Side-chain preferences of a nanobody against a bacterial toxin

A glutamate projects from a helix of the target, a bacterial toxin, with another glutamate one turn before it and a lysine one turn after. Beside these charges runs a strip of nonpolar side chains, and together they form the site for a nanobody (VHH) binder. All structures and effects on binding described here are computed, and none is measured.

Toxin sequence: MPNSYTNSKQAEKDINHITKRSMADFGEVQTDKYLEGLAEALIKISLAPKLGRRFIHGETQQTYLYYRYISHIIYYRERKNDIFIIRILHTKMLPKKHL

Starting nanobody sequence: QWQLVESGGGLVQAGGSLRLSCTASGFTYRISVAGWYRQTAGNEREWVAFIGSANDTEYADSVKGRFTISRDNAKNTVYLQMNSLKPEDTAVYYCAAAVRIRGEYVAYWGQGTPVTVSS

Computed backbone of the complex, before any changes:
Amino acid sequence: MPNSYTNSKQAEKDINHITKRSMADFGEVQTDKYLEGLAEALIKISLAPKLGRRFIHGETQQTYLYYRYISHIIYYRERKNDIFIIRILHTKMLPKKHL
Amino acid sequence: QWQLVESGGGLVQAGGSLRLSCTASGFTYRISVAGWYRQTAGNEREWVAFIGSANDTEYADSVKGRFTISRDNAKNTVYLQMNSLKPEDTAVYYCAAAVRIRGEYVAYWGQGTPVTVSS
């Protein structure tokens, strides 16, 4: 049963980008709240991976799970002992183009 | 020293109720988020309910309207109120909780409490 998550290098960059944009647009208090909620969403799906919906990438035939947190979608897959966070993309971004 | 302790399981007739408790013992940190899970023999552990730090809740479709997850932060305890119990709810129930330690979430599992619903 997974009980942790591992961010890809690209997912770490996605989080940094979200942080920078949110600081510029909303300031520290709102950014901290958003990031705490995002961190809770990540641990939540690590404990219940089936909360995500399935998505099959047409070109690679890779199966992914995705879970929406407010304005962002967390894309991940299950592994034996954790979940692997592939990307955290804004809801307006096309998953085929960025996965 | 650090453990989650479930209690409140037992035998109950269909239509009855049970309240499960999950208490963090020996922790210096508060439970941040928690969930309840159940498992029958030969099957995967099934997620039942989840509660976040803002008391936001989610439920599996099979228990919506019958089960309620709640928490008491002063007691570092999470509850699962199970109403209108059915024989299909028979399982070992597990609590899982995450605490924040030095900025990182660490998840723990309880050892489980059996629930039997007789017809």

Residues are numbered sequentially along each chain, without an antibody numbering scheme. The central glutamate is toxin E40, flanked by E36 and K44, and the toxin's nonpolar strip includes A39, I43, L47, A48 and L51. Each round makes one swap in the template, the best nanobody so far.

Round 1 makes the swap S53Y in CDR2, where the serine forms a hydrogen bond with toxin E40. The variant is predicted to bind more weakly and is set aside. No reliable arrangement of the complex emerges, but a tyrosine probably holds its hydroxyl too far out to replace that of serine.

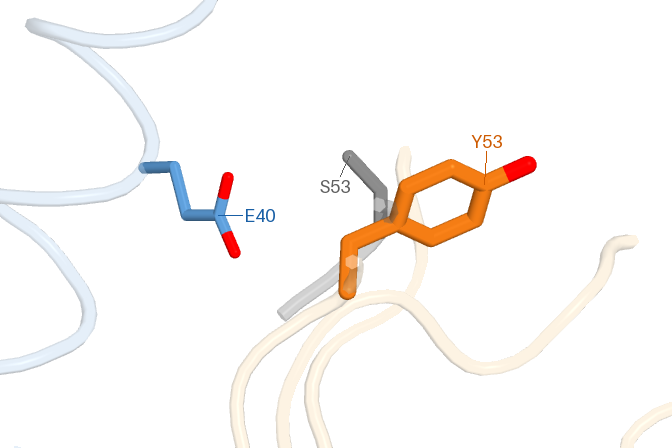
S53Y is shown beside toxin E40, with the old side chain in gray, the new one in orange and the toxin in blue. Dashes in these pictures mark polar contacts in a single prediction; the text follows the consensus of the predictions, so the two can differ.

In round 2, E58W replaces a CDR2 glutamate that makes a salt bridge with toxin K44 and a hydrogen bond with toxin Y67. Predicted binding is about the same, and the template stands. The tryptophan lies against toxin K44 and L51, and binder D56 no longer sits near the like charge of toxin E40. These gains may roughly repay the lost polar bonds.

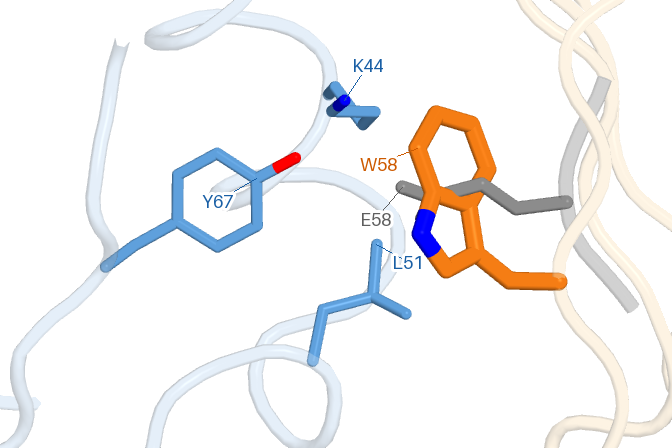
E58W is shown with toxin K44, L51 and Y67.

Round 3 tests F50E, at a CDR2 phenylalanine resting against toxin K44. The calculation finds little difference, so the phenylalanine stays. The glutamate also touches K44 but forms no salt bridge, which suggests that its charge earns little in this arrangement.

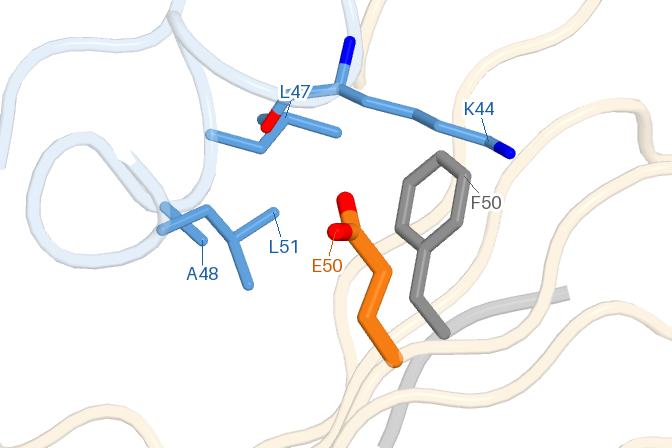
F50E is shown with toxin K44, L47, A48 and L51.

Round 4 turns to CDR1 with S32Y, where the serine only grazes toxin E40. Expected affinity is essentially unchanged, and the swap is not kept. The tyrosine hydrogen-bonds to E40 and contacts both it and toxin I43, which binder V33 now also reaches. The contacts do not explain why these additions bring no benefit.

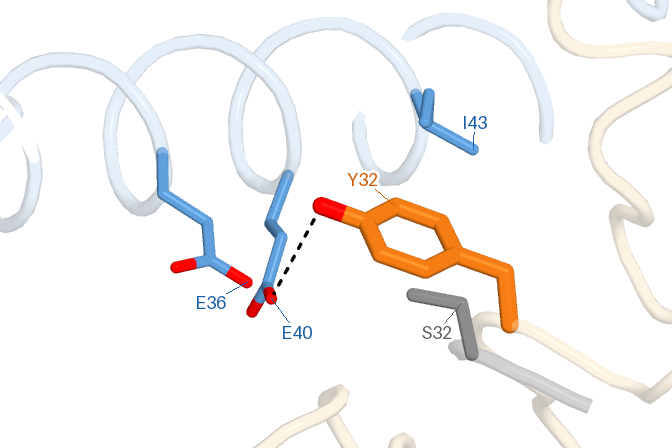
S32Y is shown with toxin E36, E40 and I43.

In round 5, S53P replaces the CDR2 serine that hydrogen-bonds to toxin E40. The result is a predicted loss, and the serine remains. The variant cannot be placed on the toxin with confidence. Proline has neither a hydroxyl nor a backbone NH to offer a carboxylate, and it may also distort the loop.

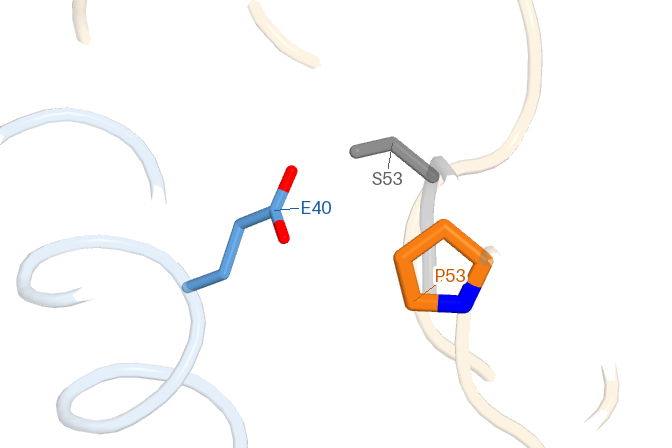
S53P is shown beside toxin E40.

Round 6 introduces G52R at a CDR2 glycine in marginal contact with toxin E40. The swap is disfavored by the calculation and is dropped. Although arginine could in principle pair with the glutamate, the model settles on no clear complex, perhaps because so long a side chain lacks room here.

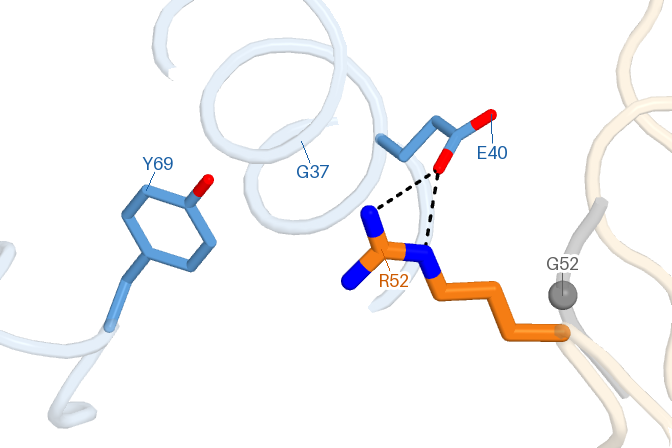
G52R is shown with toxin G37, E40 and Y69.

Round 7 makes Y105L in CDR3, where the tyrosine hydrogen-bonds to toxin E36 and covers toxin A39, E40 and I43. This variant is predicted to bind more tightly and becomes the template. Leucine gives up the hydrogen bond but keeps the packing. Elsewhere, binder Y37 meets toxin A48, binder A96 meets toxin L47, and the backbone of binder A107 hydrogen-bonds to toxin N3. The smaller side chain plausibly lets this face of the nanobody settle closer.

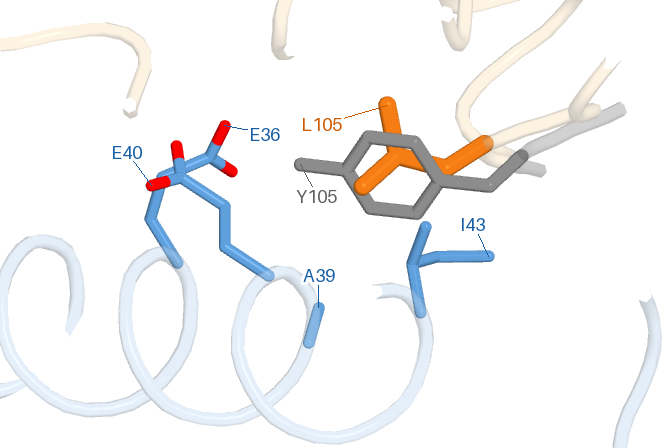
Y105L is shown with toxin E36, A39, E40 and I43.

In round 8, A96W replaces the CDR3 alanine that now touches toxin L47. A large predicted loss follows, and the alanine is retained. No dependable structure is obtained, though an indole ring likely cannot fit where a methyl group already reaches the toxin.

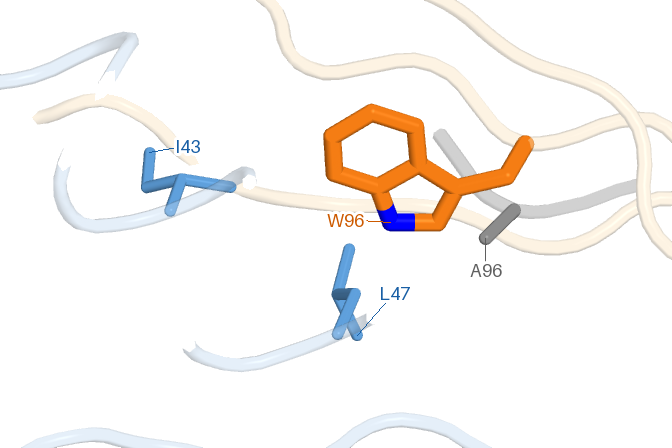
A96W is shown with toxin I43 and L47.

Round 9 tries G52T at the CDR2 glycine that brushes toxin E40. The swap is expected to enhance affinity and joins Y105L in the template. Threonine itself scarcely contacts E40, but binder S32 gains a hydrogen bond to that residue, binder V33 extends its packing to toxin I43 and K44, and binder D56 is no longer close to E40. The benefit therefore appears indirect, perhaps through a small polar side chain adjusting the neighboring loops.

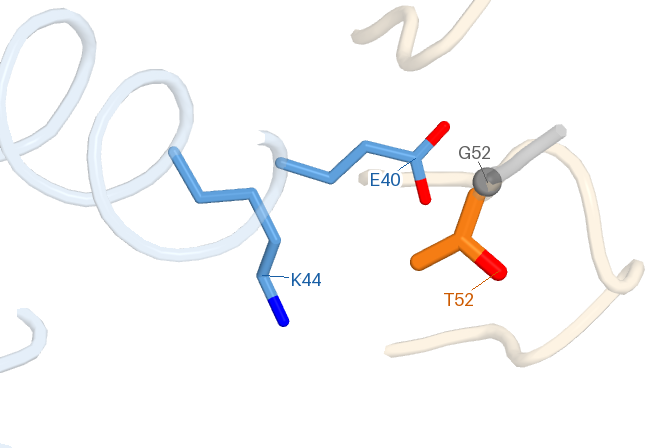
G52T is shown with toxin E40 and K44.

Round 10 applies E58R to the CDR2 glutamate that pairs with toxin K44 and hydrogen-bonds to toxin Y67. It is predicted to diminish binding sharply and is discarded. The bound arrangement is uncertain. Since neutral tryptophan is tolerated here in round 2, repulsion between arginine and K44 is a likelier cause than loss of the salt bridge alone.

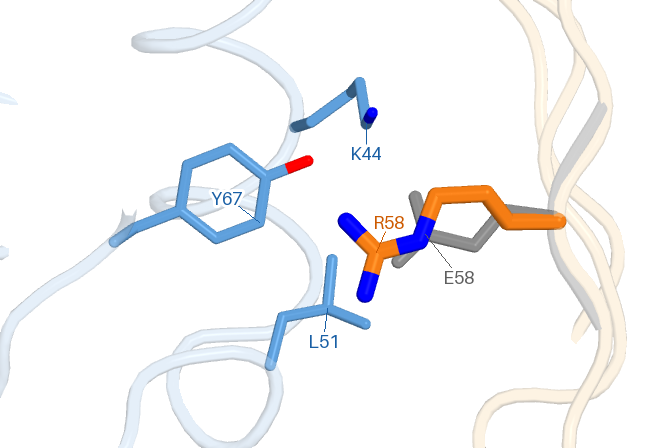
E58R, laid onto the pose of the earlier design, is shown with toxin K44, L51 and Y67.

In round 11, T52E replaces the CDR2 threonine at the fringe of toxin E40. The calculation disfavors the variant, leaving the template as it is. The new glutamate lies against toxin K44 and forms a salt bridge with it, but it also approaches the negative charge of E40, while binder E58 loses its hydrogen bond to toxin Y67. These costs seem to outweigh the new ion pair.

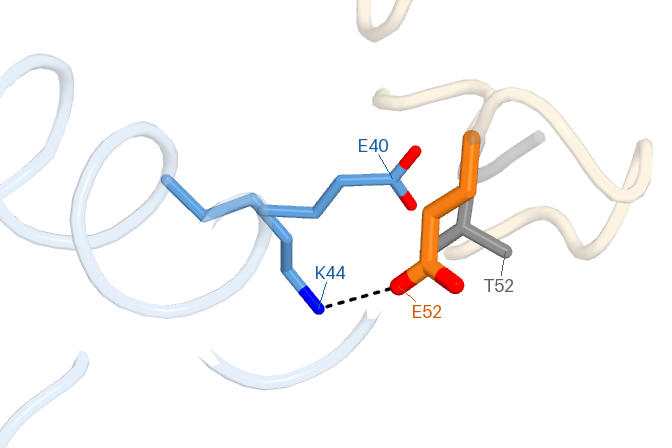
T52E is shown with toxin E40 and K44.

Round 12 makes F50D in CDR2, where the phenylalanine of the current template spans toxin K44, L47, A48 and L51. The outcome is a large predicted gain, and the swap is carried forward. Aspartate keeps contact with K44 and adds a salt bridge to it, although the ring's other contacts disappear, as does the hydrogen bond from binder Y37 to the backbone of toxin L47. A well-placed charge apparently matters more here than nonpolar coverage. The neutral result of F50E may reflect its longer side chain, the earlier template, or both.

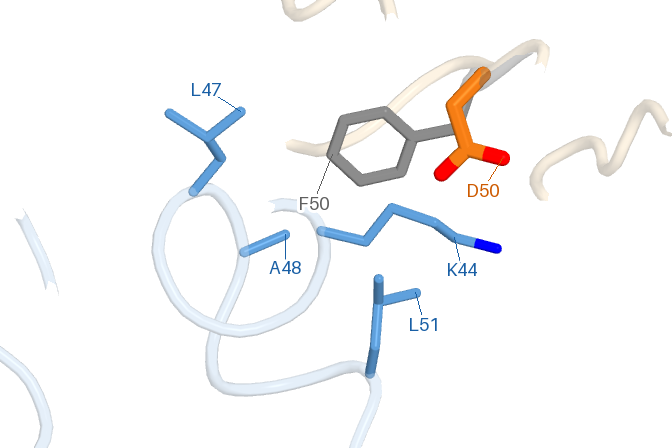
F50D is shown with toxin K44, L47, A48 and L51.

Round 13 tests V33N in CDR1. The valine nestles against toxin E40, I43 and K44, and its backbone hydrogen-bonds to E40. The variant is predicted to bind far more weakly, so valine stays. Asparagine touches E40 and bonds to its backbone, but loses the original hydrogen bond and the packing with I43 and K44. Binder S32 also releases toxin E36, binder A98 leaves toxin I43, and binder W47 shifts from toxin A48 to K44. A polar amide seems poorly suited to this largely hydrocarbon surface.

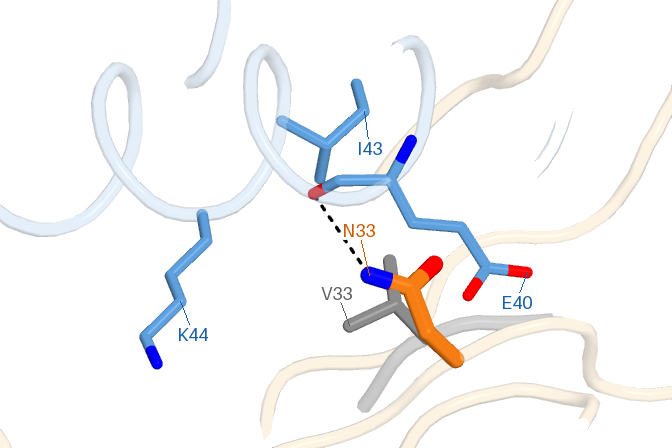
V33N is shown with toxin E40, I43 and K44.

In round 14, A98W replaces a CDR3 alanine lying against toxin I43. The calculation strongly disfavors it, and the template is unchanged. No convincing complex is found. As at binder position 96, the bulky ring probably holds the nanobody off the helix.

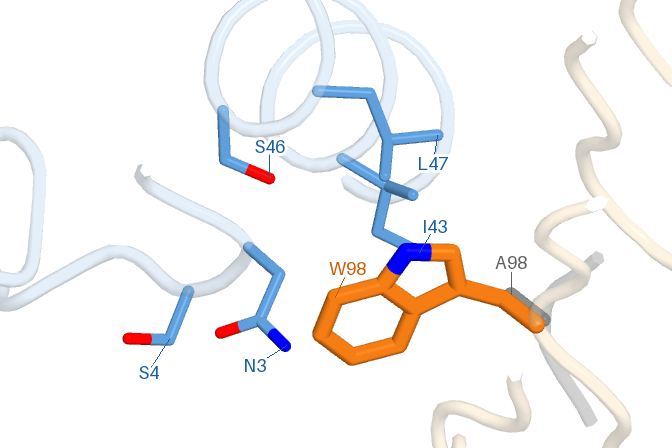
A98W is shown with toxin N3, S4, I43, S46 and L47.

Round 15 makes T52V at the CDR2 threonine that lightly touches toxin E40. The swap is expected to reduce affinity greatly and is not adopted. The variant has no well-defined placement, so contacts cannot explain the result. Because valine is nearly the shape of threonine, the hydroxyl may be what matters, possibly by supporting the loop's conformation.

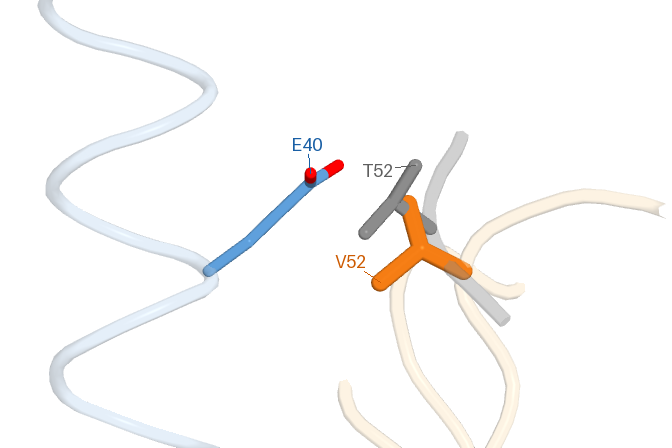
T52V is shown beside toxin E40.

Round 16 tries D50E at the CDR2 aspartate that touches toxin K44 and forms a salt bridge with it. This brings a predicted loss, and aspartate is kept. Glutamate preserves both interactions, but binder V33 loses its backbone bond to toxin E40 and its contact with K44, and binder W47 trades toxin A48 for K44. The extra methylene presumably maintains the ion pair at the expense of the surrounding fit.

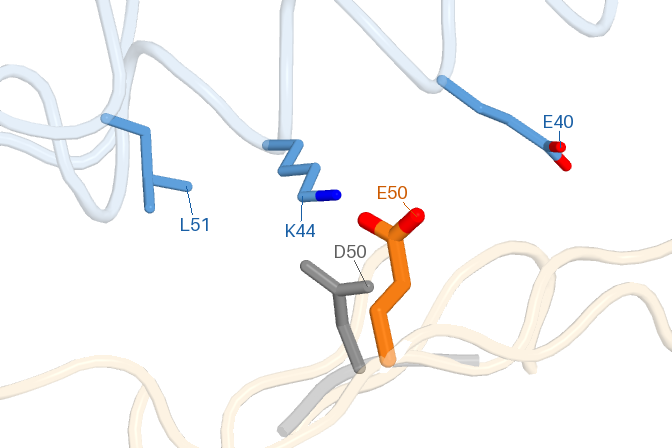
D50E is shown with toxin E40, K44 and L51.

In round 17, S53D replaces the CDR2 serine that now hydrogen-bonds to toxin E40 through both side chain and backbone. The variant is predicted to bind much more weakly and is set aside. Only the backbone bond survives. Aspartate normally cannot donate a hydrogen bond and may repel E40, and together with the tyrosine and proline results this points to a need for a short donor.

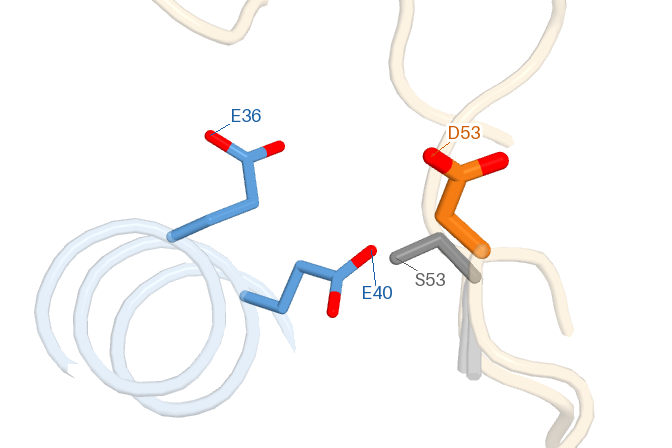
S53D is shown with toxin E36 and E40.

The best design overall combines F50D, G52T and Y105L. It is predicted to bind far more tightly than the starting nanobody, and its interface is modelled with confidence.

Final nanobody sequence: QWQLVESGGGLVQAGGSLRLSCTASGFTYRISVAGWYRQTAGNEREWVADITSANDTEYADSVKGRFTISRDNAKNTVYLQMNSLKPEDTAVYYCAAAVRIRGELVAYWGQGTPVTVSS

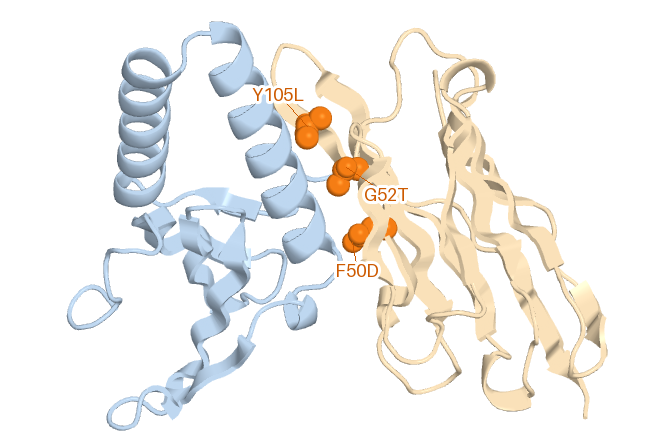
The whole final complex is shown with the toxin in pale blue, the nanobody in pale orange and the side chains changed by F50D, G52T and Y105L as orange spheres.

The predictions favor a binder that surrounds toxin E40 with small hydrogen-bond donors, supplied here by binder S32 and S53 and the backbones of V33 and S53. Toxin K44 is best met by acidic side chains, with aspartate preferred to glutamate at binder position 50 and glutamate at position 58, where tryptophan is also tolerated in the starting design. Threonine is the preferred residue among those tried at binder position 52, apparently for its effect on its neighbors. In the model, binder R100 pairs with toxin E36 and binder E44 with toxin K50, although no swap tests these bridges.

Along the toxin's nonpolar strip, the predictions favor compact hydrophobic side chains on the binder: valine at 33, leucine at 105 and alanine at 96 and 98. The untested binder residues Y37, W47, A107 and W109 complete the packing around toxin L47. The changes to avoid are tryptophan at binder position 96 or 98, a polar amide at 33, a positive charge at 58, a charged or purely nonpolar side chain at 52, and loss of the serine at 53. Across the site, the calculation appears to reward side chains of fitting length and charge more than added bulk.